Side-chain mutations in a minibinder against an Immunity protein 30 domain-containing protein

Target sequence: MITFRKLIGDINKNQESDQQSPLEVWFESVLDVPIDSLAVEDLCRAIRQKVCIEQLMPRVLAVLTEDPLAGEYYDGELIASLSTLGNGDLKNSKDVFFEIKKIINKIDTSDLDSELKSDVLKISK

Starting binder sequence: MTKEEVKKIIKEAKEKFGKVDYEEVKFDGLTLKEVVLKFFDKLLEMIDKVDSKFDIKFAIGEMIELLFEHRFNDKNIERIREFLDELRKAV

Modelled complex:
Amino acid sequence: MITFRKLIGDINKNQESDQQSPLEVWFESVLDVPIDSLAVEDLCRAIRQKVCIEQLMPRVLAVLTEDPLAGEYYDGELIASLSTLGNGDLKNSKDVFFEIKKIINKIDTSDLDSELKSDVLKISK
Amino acid sequence: MTKEEVKKIIKEAKEKFGKVDYEEVKFDGLTLKEVVLKFFDKLLEMIDKVDSKFDIKFAIGEMIELLFEHRFNDKNIERIREFLDELRKAV
């Protein structure tokens, strides 16, 4: 069972603060969640924070296979998150990302809003 | 990088992004330029309050989430997001 805790270890702070940021709270909440079971919003956020990209890609493929426009807060949120990844982020994920691109390339972009069209085009290149 | 080096880079970015033209939209009565300047000020404030590389990376991550939450259709906002990604990586 692959989790962020197994991949990264505990998030230990040298001194406790009275303030824990919303992002820190979120990361603690997903540390022990099996990566292959991450909810769509947690997957999107992990991608945006560039945490364990290689291990996230099979889960991304599974989610997009079921719904190419997957998103919690809006349609295409997962695609939008993926569009932030560069070549260095994907160097160990070429085969899986190729399959992801196949799914995204089948999307009919004529009905998409301008931001999602842009995200799709960034990925398709 | 040290905390002071990070802050210097952010201040330089604030000056750079404070001089560019943004799309003419309003958010809560503010122009996009005003929103951007507030974003950089908030980031500097958050960085001031922490010392570890881990906490600095999380502060940058918070700002990335905030920018992504508001999908402004503006090329300079995209460049700010890219800047934050590269800064977080470099810390």

The target is an Immunity protein 30 domain-containing protein, or possibly one domain of it, and the binder is a 91-residue miniprotein. All structures and effects on binding described here are computed predictions, not laboratory measurements.

The site spans several target helices and their adjoining loops. In the starting design, the binder's third helix runs from a patch around target Ser21, Leu23 and Glu24 to a basic, polar cluster of Arg45, Arg48 and Gln49. The binder loop that follows reaches target Tyr74 and an acidic region containing Glu115 and Asp119. The binder's fourth helix then passes from that region back toward target Gln49 and Lys50. Each mutant is compared with the baseline, the best design so far, which at first is the starting sequence.

F54M, in the third helix, gives a far better predicted binder. The original Phe54 only grazes target Ile11 and Glu24, and Met54 makes similarly faint contact with Ile11 and Asn12. One turn along, however, binder Phe58 now rests against target Ile11. The flexible methionine may let its neighbor settle more comfortably, though so small a change in contacts hardly explains the size of the gain. F54M joins the baseline.

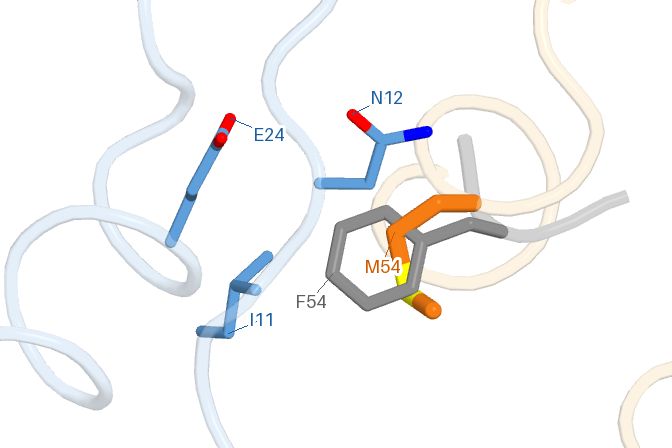
F54M beside target Ile11, Asn12 and Glu24, with the old side chain in gray, the new one in orange and target residues in blue. Throughout, dashed lines are the polar contacts of just the one model drawn; the discussion ignores those that don't recur across predictions.

The E62V mutant is a much poorer predicted binder. From the third helix, Glu62 lies against target Ser21, Pro22 and Leu23, forming hydrogen bonds to Ser21 and the backbone of Leu23. With valine, the binder cannot be placed reliably on the target. A short hydrocarbon side chain cannot accept those hydrogen bonds, which probably removes an anchor.

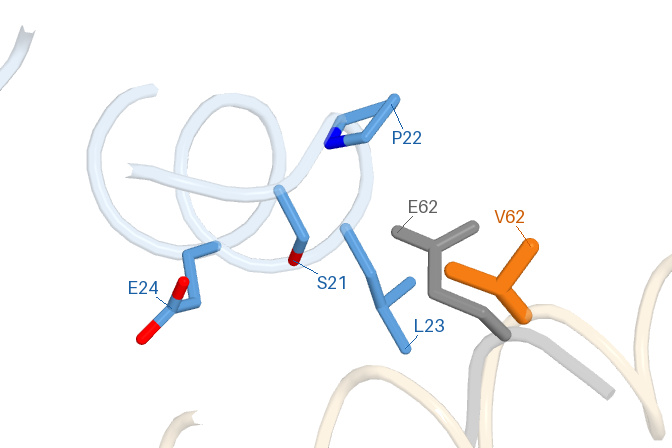
E62V with target Ser21, Pro22, Leu23 and Glu24.

E65W, a turn farther along, makes a far poorer predicted binder. Glu65 forms salt bridges with target Arg45 and Arg48 and a hydrogen bond with Gln49, whereas the tryptophan mutant has no dependable bound arrangement. The likely cause is the loss of a negative charge suited to this basic cluster, perhaps compounded by the bulk of the indole ring.

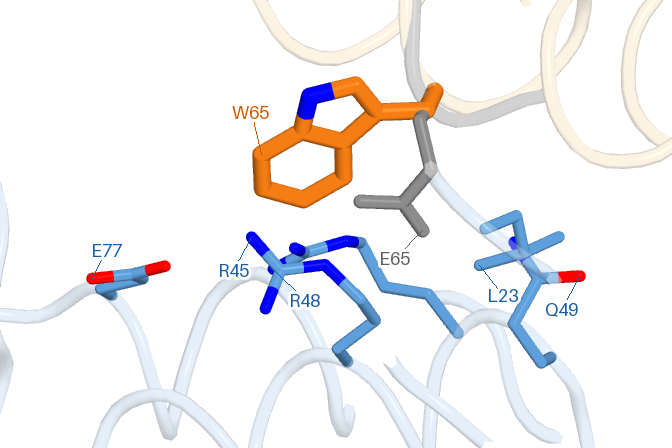
E65W laid onto the baseline pose, near target Arg45, Arg48 and Gln49.

In the loop after the third helix, R71V yields a much poorer predicted binder. Arg71 lies along target Tyr74 and Glu115 and pairs its charge with Asp119. Valine has neither the reach nor the charge to do the same, which may be why the mutant's position on the target is uncertain.

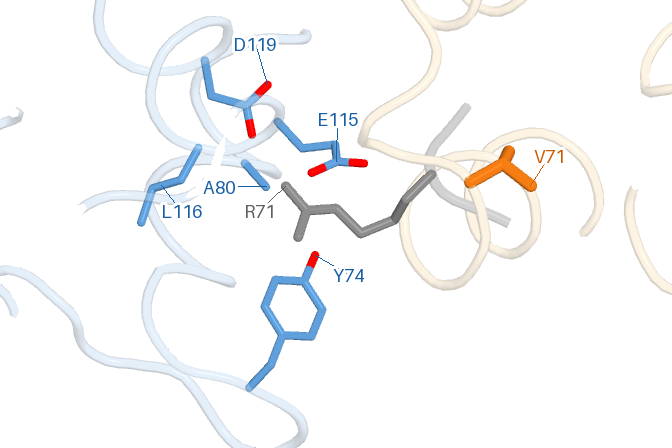
R71V superimposed on the baseline pose, with target Tyr74, Glu115 and Asp119.

F68Y produces a poorer predicted binder. Phe68, late in the third helix, nestles against target Arg48, Ala80 and Ser81. Tyrosine keeps the Arg48 contact but trades the others for Thr84. Elsewhere, binder Phe58 leaves target Ile11, and binder Arg81 moves away from target Thr84 and Lys122. The added hydroxyl seems to fit this spot less well, shifting the ring and disturbing contacts some distance away.

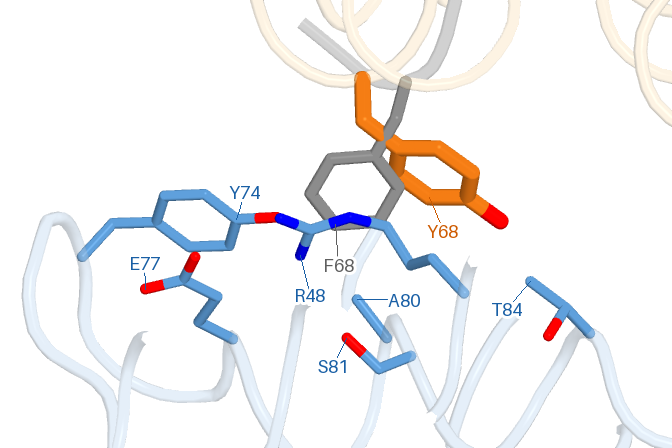
F68Y among target Arg48, Ala80, Ser81 and Thr84.

With R88V, in the fourth helix, the design is a far poorer predicted binder. Arg88 leans on target Gln49 and forms a hydrogen bond to it, while Val88 has no lasting contact with the target. Other binder residues rearrange: Arg71 gains a salt bridge to target Glu115, and Arg81 leaves target Thr84 and Lys122 to bond with the backbone of Arg48, close to the like charge of Lys50. These adjustments apparently cannot replace a long polar side chain reaching Gln49.

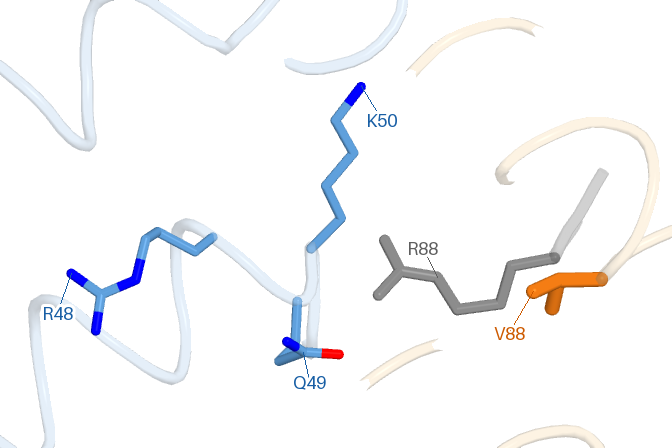
R88V opposite target Arg48, Gln49 and Lys50.

The R71W mutant is a much poorer predicted binder, and no trustworthy complex emerges for it. Tryptophan could in principle cover target Tyr74, but it cannot reproduce the arginine's salt bridge to Asp119. Taken with the valine result, this suggests that hydrophobic surface, small or large, is no substitute for a long, positively charged side chain.

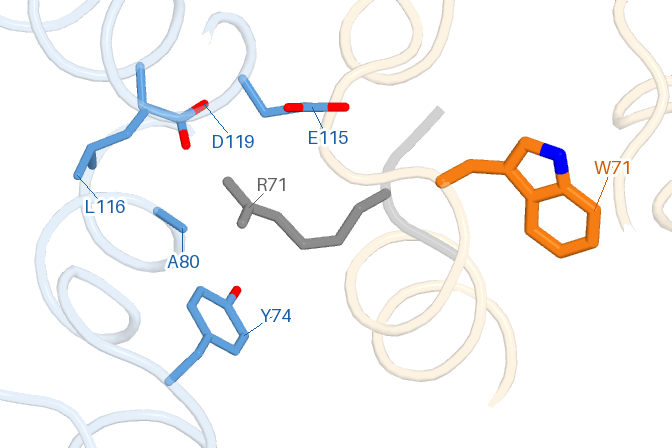
R71W laid onto the baseline pose, beside target Tyr74, Glu115 and Asp119.

I64Q, in the third helix, gives a poorer predicted binder. Ile64 only brushes target Arg48 and Gln49, and Gln64 retains just a light touch on Gln49. The clearer losses lie elsewhere, as binder Glu65, Arg71 and Arg81 lose their packing against target Arg45, Tyr74 and Thr84, respectively. Isoleucine may therefore act indirectly, supporting the residues that do meet the target.

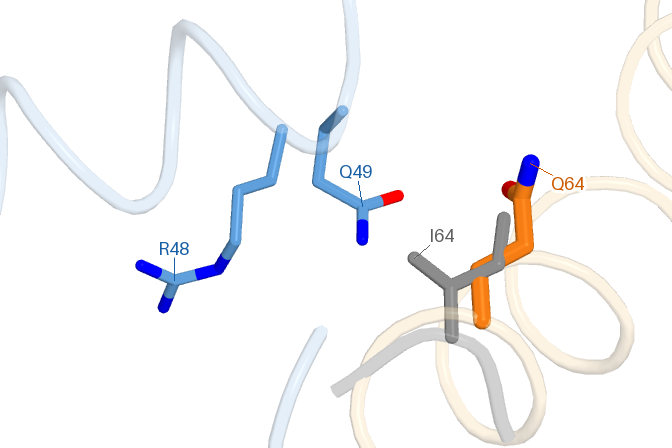
I64Q next to target Arg48 and Gln49.

E65R results in a far poorer predicted binder. The mutation removes the glutamate's salt bridges to target Arg45 and Arg48 and would put a positive charge beside both, and the binder no longer docks convincingly. Since tryptophan also fares badly here, the simplest inference is that position 65 needs its negative charge.

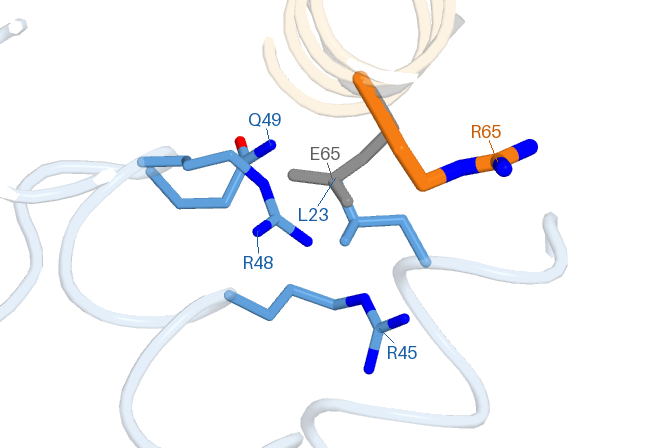
E65R superimposed on the baseline pose, with target Leu23, Arg45, Arg48 and Gln49.

The G61M mutant is a much poorer predicted binder. At Gly61, the third helix comes close enough to target Gln49 to form a hydrogen bond through its own backbone. The methionine mutant has no well-defined binding mode, plausibly because its side chain needs room that this close approach does not leave.

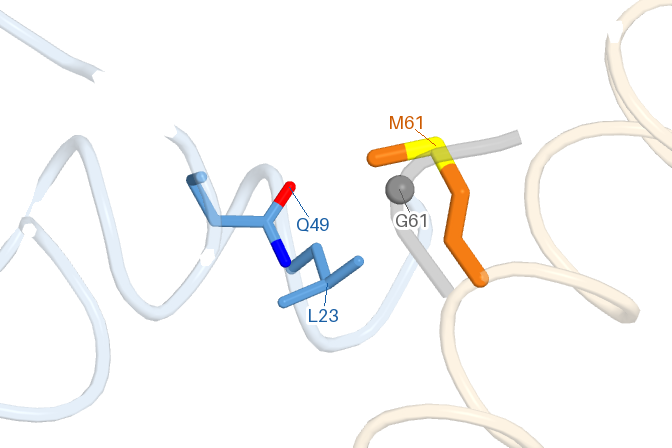
G61M with target Leu23 and Gln49.

F58M, in the third helix, makes a far better predicted binder. Phe58 presses against target Ile11, Leu23, Glu24 and Phe27, of which Met58 keeps only Leu23 and Glu24. Farther along the helix, the backbone of binder Phe68 gains a hydrogen bond to target Tyr74, and binder Glu69 meets target Tyr73. Binder Glu65 also nears the like charge of target Glu41, while binder Arg81 leaves target Thr84 and Lys122, and binder Arg88 loses its packing on target Gln49. A slimmer, more adaptable side chain may allow the whole helix to seat better despite making less contact itself. The baseline now carries F54M and F58M.

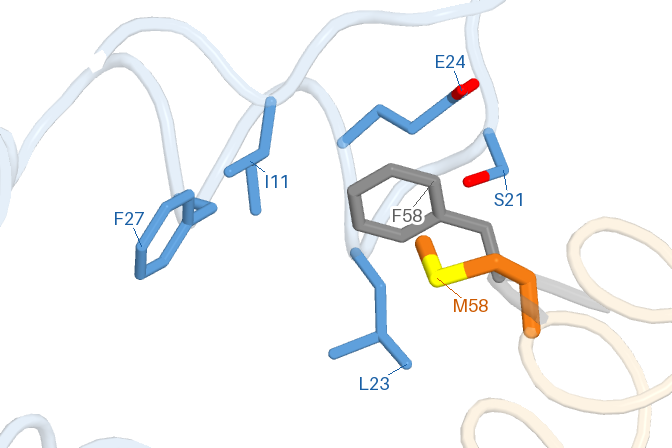
F58M among target Ile11, Leu23, Glu24 and Phe27.

M54F, which restores the starting residue, gives a far poorer predicted binder. In this baseline Met54 has no persistent target contact, whereas Phe54 sits against target Ile11 and Glu24. Binder Asn73 and Arg88 gain packing too, but the hydrogen bonds from the backbone of binder Phe68 to target Tyr74 and from binder Arg71 to the backbone of target Asp75 disappear. The ring may favor a seating that suits the far end of the helix less well. Methionine, preferred here with either residue at position 58, stays in the baseline.

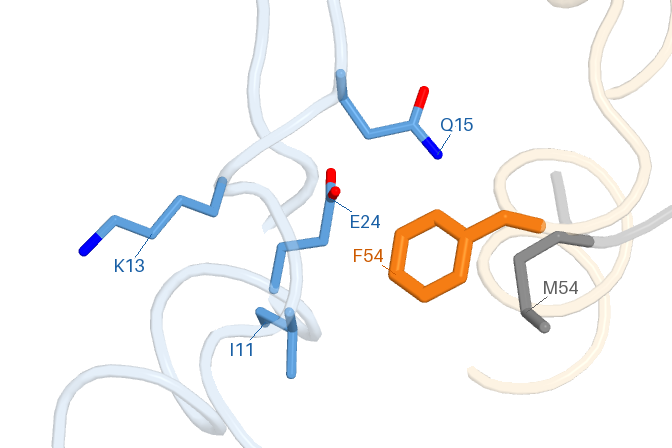
M54F near target Ile11, Lys13, Gln15 and Glu24.

The loop mutation H70V yields a much poorer predicted binder. His70 makes only glancing contact with target Tyr74, and Val70 makes none that persists. Binder Arg88 regains its packing on target Gln49, and binder Glu65 moves away from target Glu41, neither of which looks harmful. The contacts do not explain this result, although the branched valine might distort the loop that presents binder Arg71.

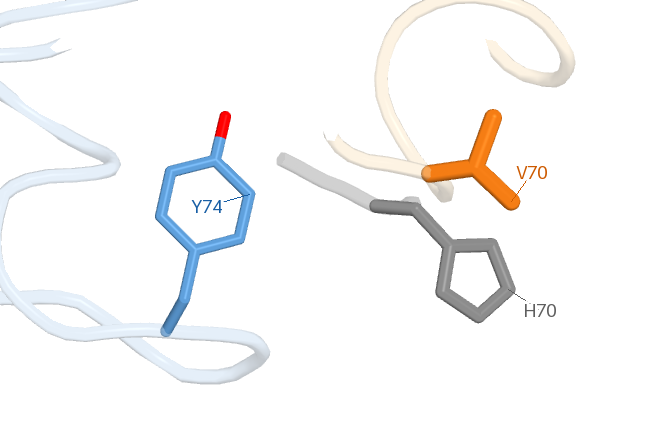
H70V beside target Tyr74.

With E62I, the design is a far poorer predicted binder, and its placement on the target is unresolved. Isoleucine offers more hydrophobic surface than valine for target Pro22 and Leu23, yet it is equally unable to form the glutamate's hydrogen bonds to Ser21 and the Leu23 backbone. Both mutants point to those polar contacts as the important ones.

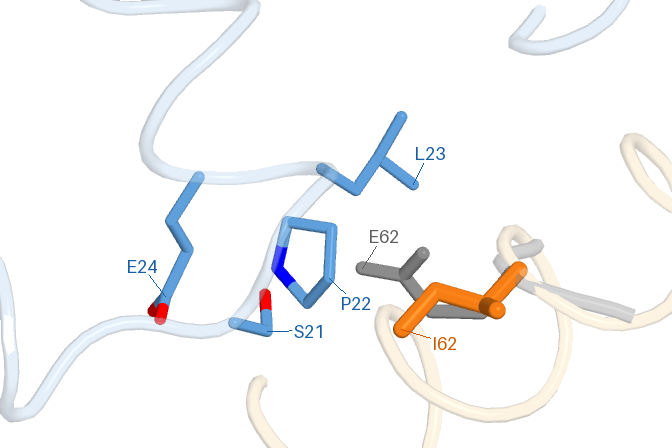
E62I with target Ser21, Pro22, Leu23 and Glu24.

R71D produces a much poorer predicted binder. In the current baseline, Arg71 lies among target Tyr74, Asp113, Glu115 and Leu116, bonds to the backbone of Asp75, and forms salt bridges with Asp113 and Asp119. The aspartate mutant gives no reliable complex. Like valine and tryptophan, aspartate cannot supply those salt bridges, and the acidic surroundings probably repel it as well.

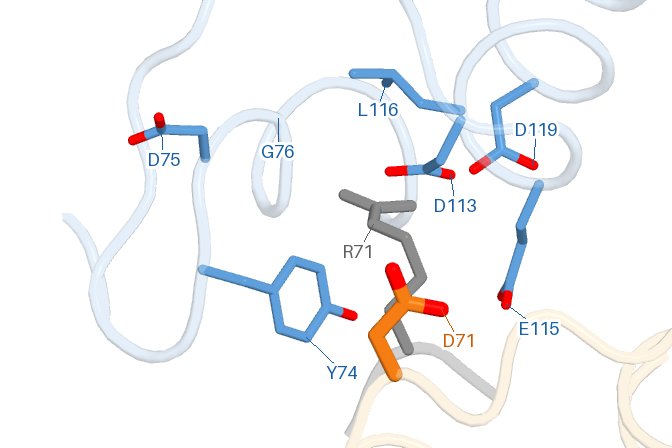
R71D laid onto the baseline pose, among target Tyr74, Asp75, Asp113, Glu115 and Asp119.

E78K, in the fourth helix, gives a better predicted binder. Glu78 forms a hydrogen bond to target Ser118 but rests against Glu115, another acid. Lys78 keeps the bond to Ser118 and adds a salt bridge to target Asp119. The salt bridge between binder Glu82 and target Lys122 is lost, but the improved charge match appears to outweigh it, and E78K is carried forward.

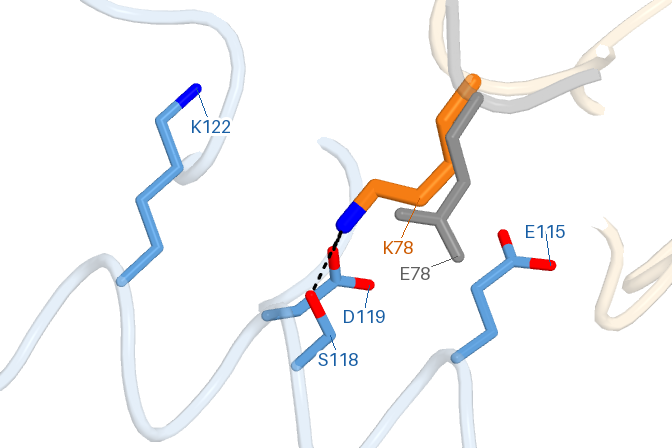
E78K facing target Glu115, Ser118, Asp119 and Lys122.

The best design of the series combines F54M, F58M and E78K. It is a far better predicted binder than the starting design, and its interface is modelled with confidence.

Final binder sequence: MTKEEVKKIIKEAKEKFGKVDYEEVKFDGLTLKEVVLKFFDKLLEMIDKVDSKMDIKMAIGEMIELLFEHRFNDKNIKRIREFLDELRKAV

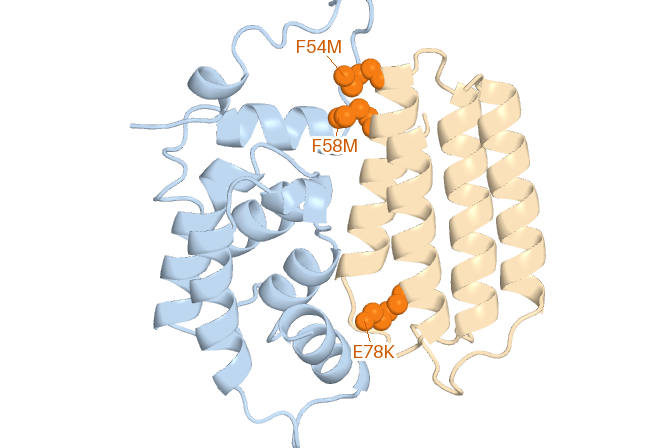
The final complex, with the target in pale blue, the binder in pale orange and the side chains that differ from the start as orange spheres.

For this target, the predictions favor a binder whose charges and polar groups match each part of the site. On the third helix, that means Glu62 to bond with target Ser21 and the Leu23 backbone, and Glu65 to pair with target Arg45 and Arg48. The target's acidic region of Asp113, Glu115 and Asp119 is best met by long, positive side chains, supplied by binder Arg71 and Lys78. At binder position 88, arginine provides the reach to bond with target Gln49.

The predictions also favor modest bulk along the third helix: flexible methionine over phenylalanine at 54 and 58, and glycine at 61, where the backbone approaches the target. Phenylalanine is preferred to tyrosine at 68, and binder Ile64 and His70 are worth keeping although they scarcely meet the target. The changes to avoid are hydrophobic replacements at 62, 65, 71 or 88, charge reversals at 65 or 71, and a large side chain at 61.